Q: The target is a bacterial DUF2442 domain-containing protein.

Target sequence: MNPRVITVEATNNHFLKLSFDNDEIKLFDASPFLDKGIFKELQDYNYFKQVSVAFGSVEWPNEQDFSYDTLYLLSKTLA

Starting nanobody: EVQLVESGGGLVKPGGSLRLSCAASGFTSSILAMAWFRQAPGKEREFVSAILWNGIIFYADSVKGRFTISRDNAKNSLYLQMNSLRAEDTAVYYCAAITSDGYRGEFRYWGQGTLVTVSS

A model of the two together, with the target as the first chain:
């Protein structure tokens, strides 16, 4: 079972800085997902910044979210 | 109908190499990411590597420097070049995909797997 998100912060260029319950801090690049489907609304950075932690993952006001597996697996460790 | 079909598995000695292929067909929506996972007998499925449609690549720590993921967009195919193979790499290897018509960015489609055995 992959670690769950504890905190999220939107950063420049549609990145999310995530902390996980296993003490890892990772950077998730959301930009590959923004041109498709329900994620198109996230292209607006003022909306993108409204992200919050929900249920071990993240969520936006209009109920966009990501799988917590995707957030962990497709993120890079901050170095 | 959507299909992911893996091939290239087999028996190889430690230190050897194999190249896995995954052919994708029948997708009506865009593929945002493709990935390799593996499952050894009696263990949970684990992540190996992924490549996003914009070319960003991820590797599990256990395979970094030994495995190389690549994609041929013209053939709609995913590859995994596996070098310096170890006994611990023995597993069924699965191809998986994230698509634009899915929700939450999850790996929605999975192949049937191809067996890799690394043994003396």
């Amino acid at each position: 079972m992959n670690p769950r998100v504890i905190t999220v912060e939107a950063t420049n260029n549609h990145f999310l800085k995530l902390s996980f319950d296993n003490d890892e801090i990772k950077l998730f690049d959301a930009s590959p997902f923004l041109d498709k489907g329900i994620f198109k609304e996230l292209q607006d950075y003022n909306y993108f910044k409204q992200v919050s932690v929900a249920f071990g993952s993240v969520e936006w006001p209009n109920e966009q979210d990501f799988s917590y597996d995707t957030l962990y697996l497709l993120s890079k460790t901050l170095a | 109908e959507v299909q992911l079909v893996e091939s290239g598995g087999g028996l190889v000695k430690p230190g050897g190499s194999l190249r896995l292929s995954c052919a994708a067909s029948g997708f009506t929506s865009s593929i945002l990411a493709m990935a390799w996972f593996r499952q050894a007998p009696g263990k949970e499925r684990e992540f190996v590597s992924a490549i996003l449609w914009n070319g960003i690549i991820f590797y599990a720590d256990s395979v970094k420097g030994r495995f190389t993921i690549s994609r041929d967009n013209a053939k709609n195919s995913l590859y995994l070049q596996m070098n310096s193979l170890r006994a611990e790499d023995t597993a069924v290897y699965y191809c998986a995909a994230i698509t634009s018509d899915g929700y939450r960015g999850e790996f929605r489609y999975w192949g049937q797997g191809t067996l890799v055995t690394v043994s003396s």

A: All structures and binding effects here are computational predictions, not experimental measurements.

Q: Glutamine in place of the binder's Glu106: keep or toss?

A: Either; predicted binding is about the same, so the starting design remains the current lead. Both side chains at this CDR3 position only graze the target's Ser67 and Thr70, suggesting the charge matters little.

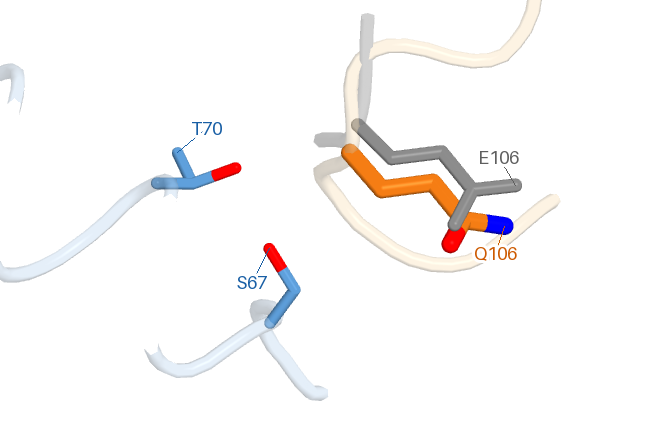
Glutamine in place of Glu106 near Ser67 and Thr70, with the old side chain gray, the new orange and target residues blue. Dashes in these pictures mark polar contacts in a single prediction; the description keeps to bonds found in a majority of the models.

Q: With tyrosine in place of Ile57 and proline in place of Glu106, does the mutant bind less or more avidly than the current lead?

A: Far less avidly, by prediction. Ile57, in CDR2, makes a backbone hydrogen bond to target Lys76, but the mutant has no reliable pose for comparison. Proline might distort CDR3, though either replacement could be responsible.

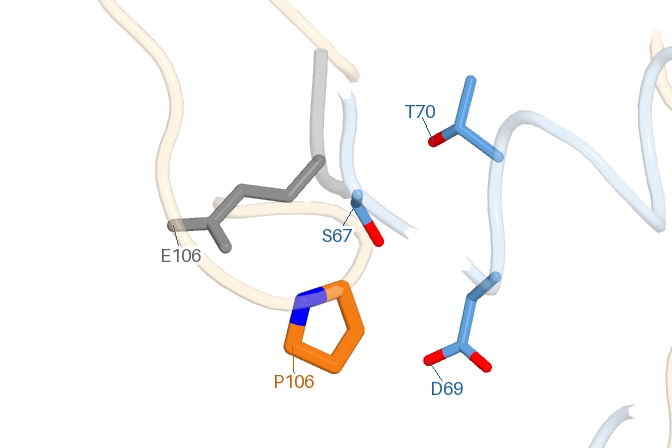
Proline in place of Glu106, overlaid on the earlier pose, near target Ser67, Asp69 and Thr70.

Q: Where does tryptophan in place of Phe58 land relative to the current lead?

A: Far below it in predicted binding. Phe58, in CDR2, lies against the target's Leu74, Ser75 and Lys76. The larger ring may not fit, although its placement is uncertain.

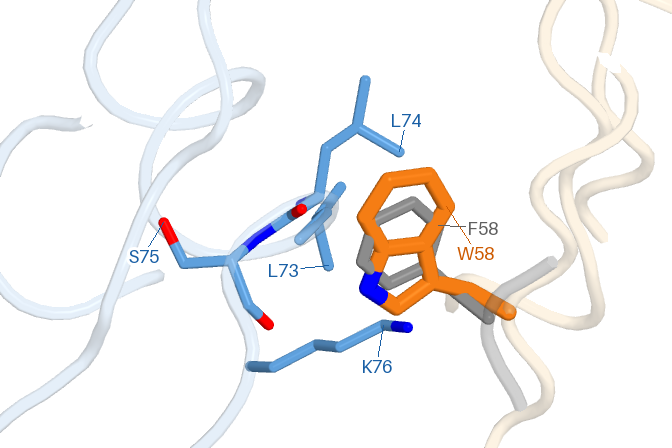
Tryptophan in place of Phe58, beside target Leu74, Ser75 and Lys76.

Q: In which direction do phenylalanine in place of Ala50 and asparagine in place of Arg104 push binding?

A: Sharply downward, as modelled. Ala50, in CDR2, just brushes target Leu74. Arg104, in CDR3, rests along the target's Asp65, Phe66 and Ser67, forming a salt bridge with Asp65 and a backbone hydrogen bond with Ser67. Without a dependable mutant structure, the cause stays open.

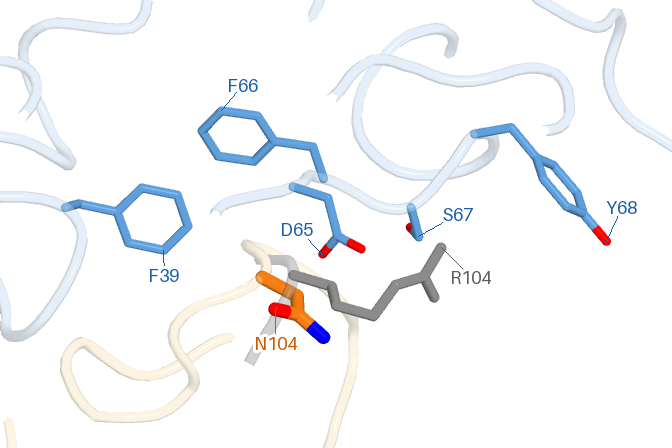
Asparagine in place of Arg104, near target Asp65, Phe66 and Ser67.

Q: Should I expect leucine in place of Ile57 and serine in place of Arg104 to boost binding?

A: No, expect little change, and neither is carried forward. Leu57 keeps the backbone bond to target Lys76, while Ser104 trades the salt bridge for a hydrogen bond to target Asp65. Binder Leu52 also loses target Leu74. The salt bridge seems dispensable, at least in this pairing.

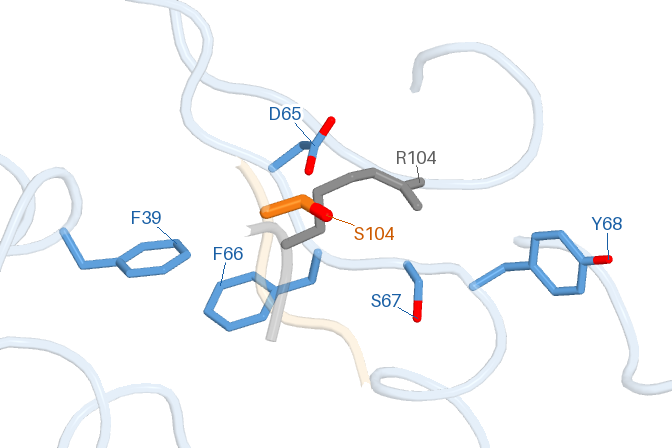
Serine in place of Arg104, near target Asp65, Phe66 and Ser67.

Q: Valine in place of both Asn54 and Tyr103: keep or toss?

A: Either; computed binding hardly moves, so the current lead stays. In CDR2, Val54 sits against target Pro32 as asparagine does. In CDR3, Tyr103 only skims target Ile38, and valine skims Ile38 and Asp65, so little appears to be gained or lost.

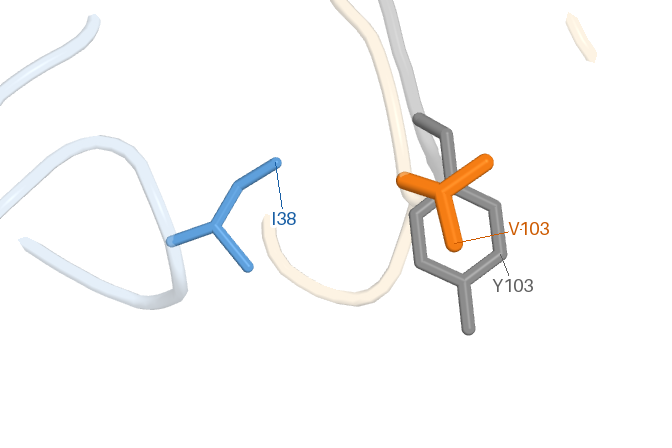
Valine in place of Tyr103, near target Ile38.

Q: Does tyrosine in place of Arg104 make the nanobody bind less or more avidly?

A: Less avidly, the prediction says. Tyrosine still touches target Asp65 and keeps the backbone bond with Ser67, but the salt bridge goes, as does binder Ile57's bond to target Lys76. Unlike serine, it makes no hydrogen bond to Asp65, which may explain the difference.

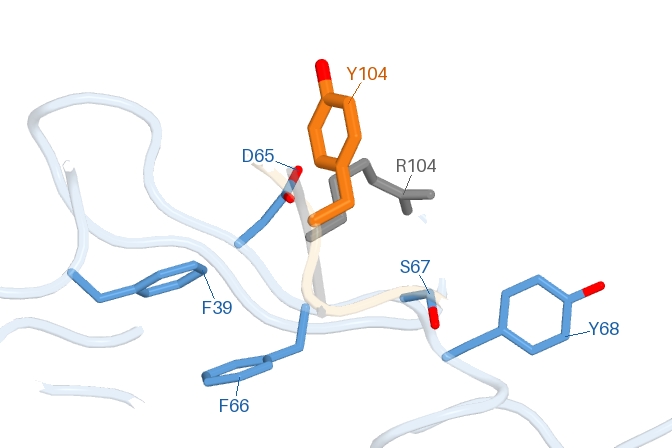
Tyrosine in place of Arg104, near target Asp65, Phe66 and Ser67.

Q: Where does the mutant with glutamate in place of Ser100 and tyrosine in place of Arg104 land?

A: Far below the current lead in predicted binding, with no trustworthy pose. Ser100, in CDR3, contacts target Lys36. Glutamate might seem a good partner for lysine, yet it apparently deepens the loss from tyrosine alone. The contacts don't say why.

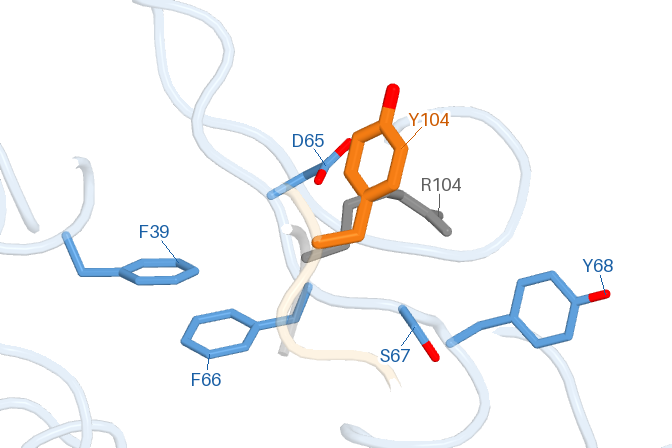
Tyrosine in place of Arg104 in the double mutant, near target Asp65 and Ser67.

Q: In which direction does leucine in place of Phe58 push binding?

A: Downward, as computed. Leucine reaches the target's Leu74 and Lys76 but not Ser75, and binder Ile57 loses its backbone bond. New contacts from binder Ile56 to target Asp29 and binder Phe107 to target Leu74 don't compensate. A flat ring probably covers this stretch better.

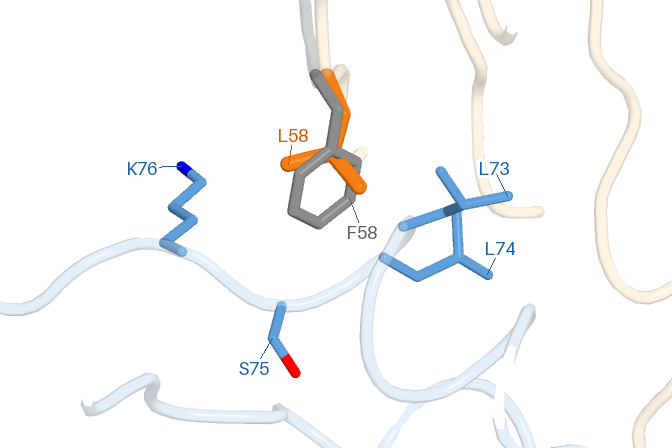
Leucine in place of Phe58, beside target Leu74, Ser75 and Lys76.

Q: Should I expect a boost from isoleucine in place of Ala50 and aspartate in place of Ile56?

A: No, expect a steep decline. The original CDR2 residues make only glancing contact, Ala50 with target Leu74 and Ile56 with target Asp29 and Lys76. Crowding at position 50 or repulsion from Asp29 is plausible, but the mutant cannot be placed confidently.

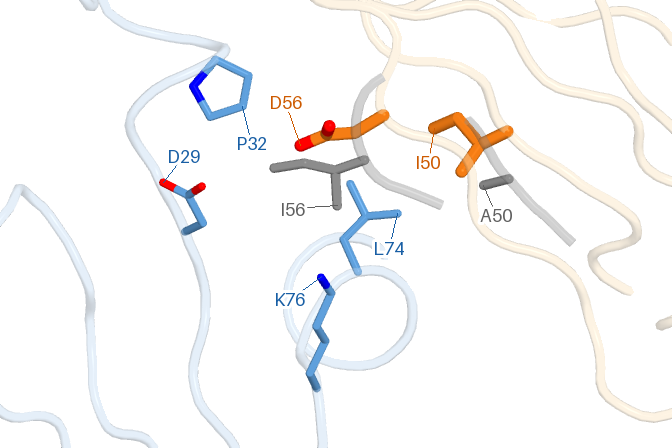
Isoleucine in place of Ala50 and aspartate in place of Ile56, near target Asp29, Leu74 and Lys76.

Q: Asparagine in place of Phe58: keep or toss?

A: Toss; predicted binding worsens. Asparagine hydrogen-bonds to the target backbone at Leu73 and Ser75, apparently a poor exchange for the ring's packing. Binder Leu32 gains contact with target Pro32, but binder Ile57 loses its bond and Arg104 its packing against target Ser67.

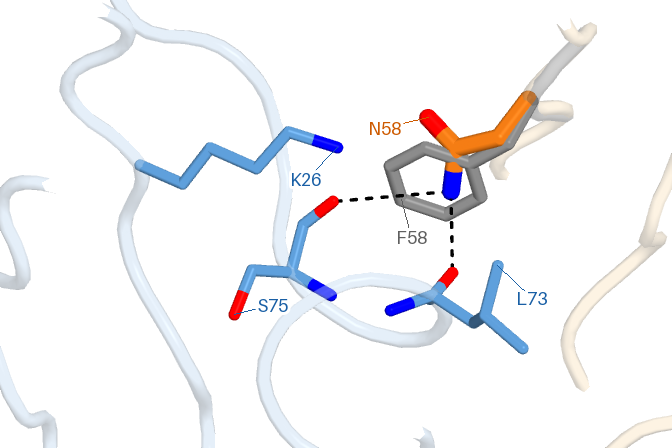
Asparagine in place of Phe58, with the old binder overlaid on the new pose, near target Leu73 and Ser75.

Q: With serine in place of Phe58 and threonine in place of Ile98, is binding less or more avid?

A: Far less avid, by prediction, and the pose is uncertain. Ile98, in CDR3, lightly touches the target's Phe33, Thr70 and Leu74. Blaming the missing ring would fit the other Phe58 mutants, but threonine may contribute too.

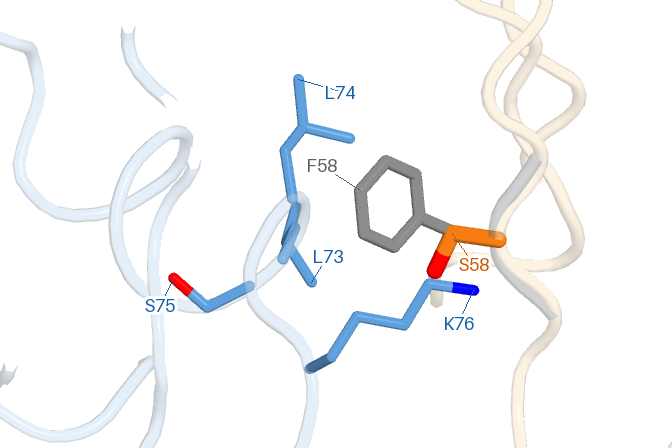
Serine in place of Phe58, overlaid on the earlier pose, near target Leu74, Ser75 and Lys76.

Q: Where does alanine in place of Gly105 land relative to the current lead?

A: Far above it in predicted binding, and this mutant becomes the current lead. Glycine, in CDR3, offers just a backbone hydrogen bond to target Thr70. Alanine keeps that, nestles against the target's Phe33, Phe39 and Phe66, and bonds backbone to backbone with Asp65 and Ser67.

Binder Tyr103 gains a backbone bond with target Asp65 and contact with Glu63, and binder Ile98 settles against target Thr70, although Ile57 loses its bond. The added methyl probably fills a hydrophobic hollow while steadying the loop against the target's strand.

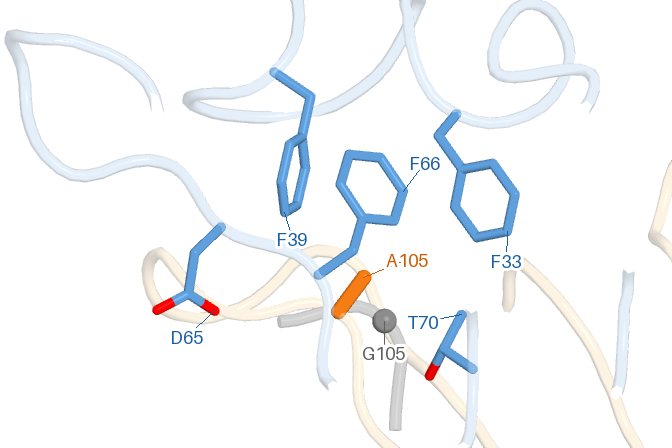
Alanine in place of Gly105, among target Phe33, Phe39, Asp65, Phe66 and Thr70.

Q: With Ala105 carried forward, which way does leucine in place of Phe107 push binding?

A: Steeply downward, as modelled, leaving no reliable pose. Phe107 only grazes the target's Thr70, Leu73 and Leu74, so its contacts don't explain the drop. Perhaps the ring supports the shape of CDR3.

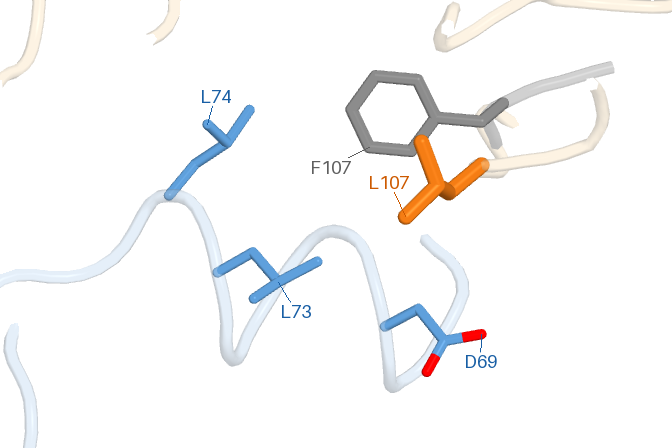
Leucine in place of Phe107, near target Asp69, Leu73 and Leu74.

Q: Should I expect glutamine in place of Trp53 and asparagine in place of Tyr103 to boost binding?

A: Yes, a boost is predicted, and both join the current lead. In CDR2, Gln53 preserves tryptophan's contact with target Pro32 and the bond to its backbone, adding a hydrogen bond to Asp35. Asn103 keeps the contact with target Ile38 and the backbone bond with Asp65, and hydrogen-bonds to Glu63's backbone where tyrosine only leans on that residue. Binder Ala105 loses target Phe33. The new polar bonds may explain the gain, but neither replacement can be credited alone.

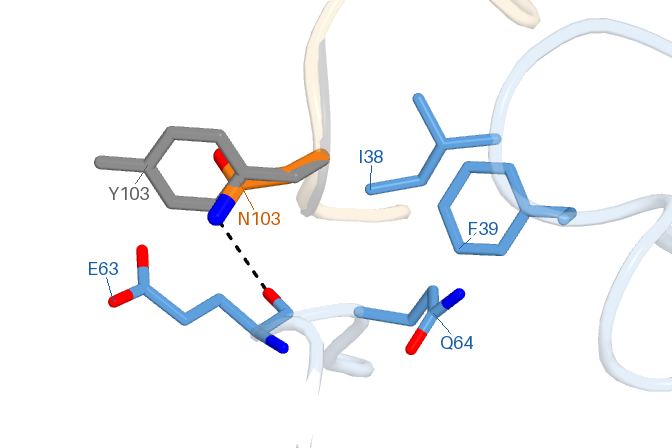
Asparagine in place of Tyr103, near target Ile38, Phe39, Glu63 and Gln64.

Q: Tyrosine in place of Ala50 and isoleucine in place of Ala105: keep or toss?

A: Toss; computed binding is far worse. Tyr50 presses on target Leu74, and Ile105 keeps alanine's contacts while reaching target Phe33. However, binder Gln53 and Asn54 lose their packing against target Pro32, and binder Phe58 loses target Leu74. Bulk at either position may lever CDR2 away.

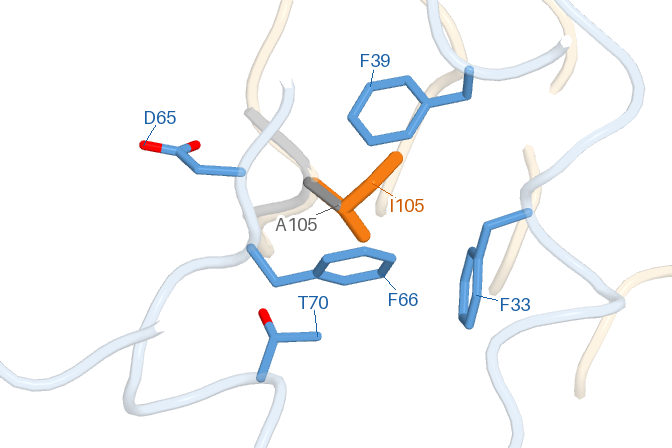
Isoleucine in place of Ala105, among target Phe33, Phe39 and Phe66.

Q: Which design comes out best overall?

A: The one carrying Gln53, Asn103 and Ala105. It is predicted to bind far better than the start, with a confidently modelled interface.

Final sequence: EVQLVESGGGLVKPGGSLRLSCAASGFTSSILAMAWFRQAPGKEREFVSAILQNGIIFYADSVKGRFTISRDNAKNSLYLQMNSLRAEDTAVYYCAAITSDGNRAEFRYWGQGTLVTVSS

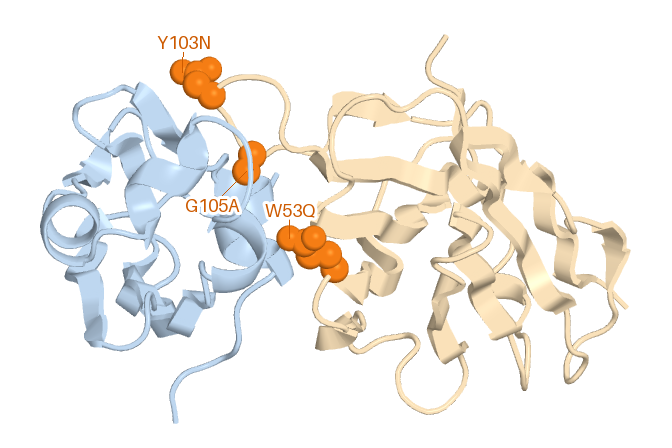
The final complex, with the target pale blue, the binder pale orange and the changed side chains as orange spheres.

Q: What does this target want from a binder?

A: The predictions favor a CDR3 whose backbone pairs with the target's Asp65 and Ser67, with a small hydrophobic alanine at 105 against target Phe39 and Phe66. Binder position 104 seems to suit a side chain that bonds to Asp65. Glutamine at 53 and asparagine at 103 are favored together, hydrogen-bonding to target Asp35 and Glu63. Binder Phe58 and Phe107 cover target Leu74, while framework Phe37 and Phe47 cover target Leu73.

The predictions argue against replacing the binder's Phe58, and against leucine at 107 or tyrosine at 104. Bulk at 50 also looks best avoided, though it only ever appears alongside another replacement.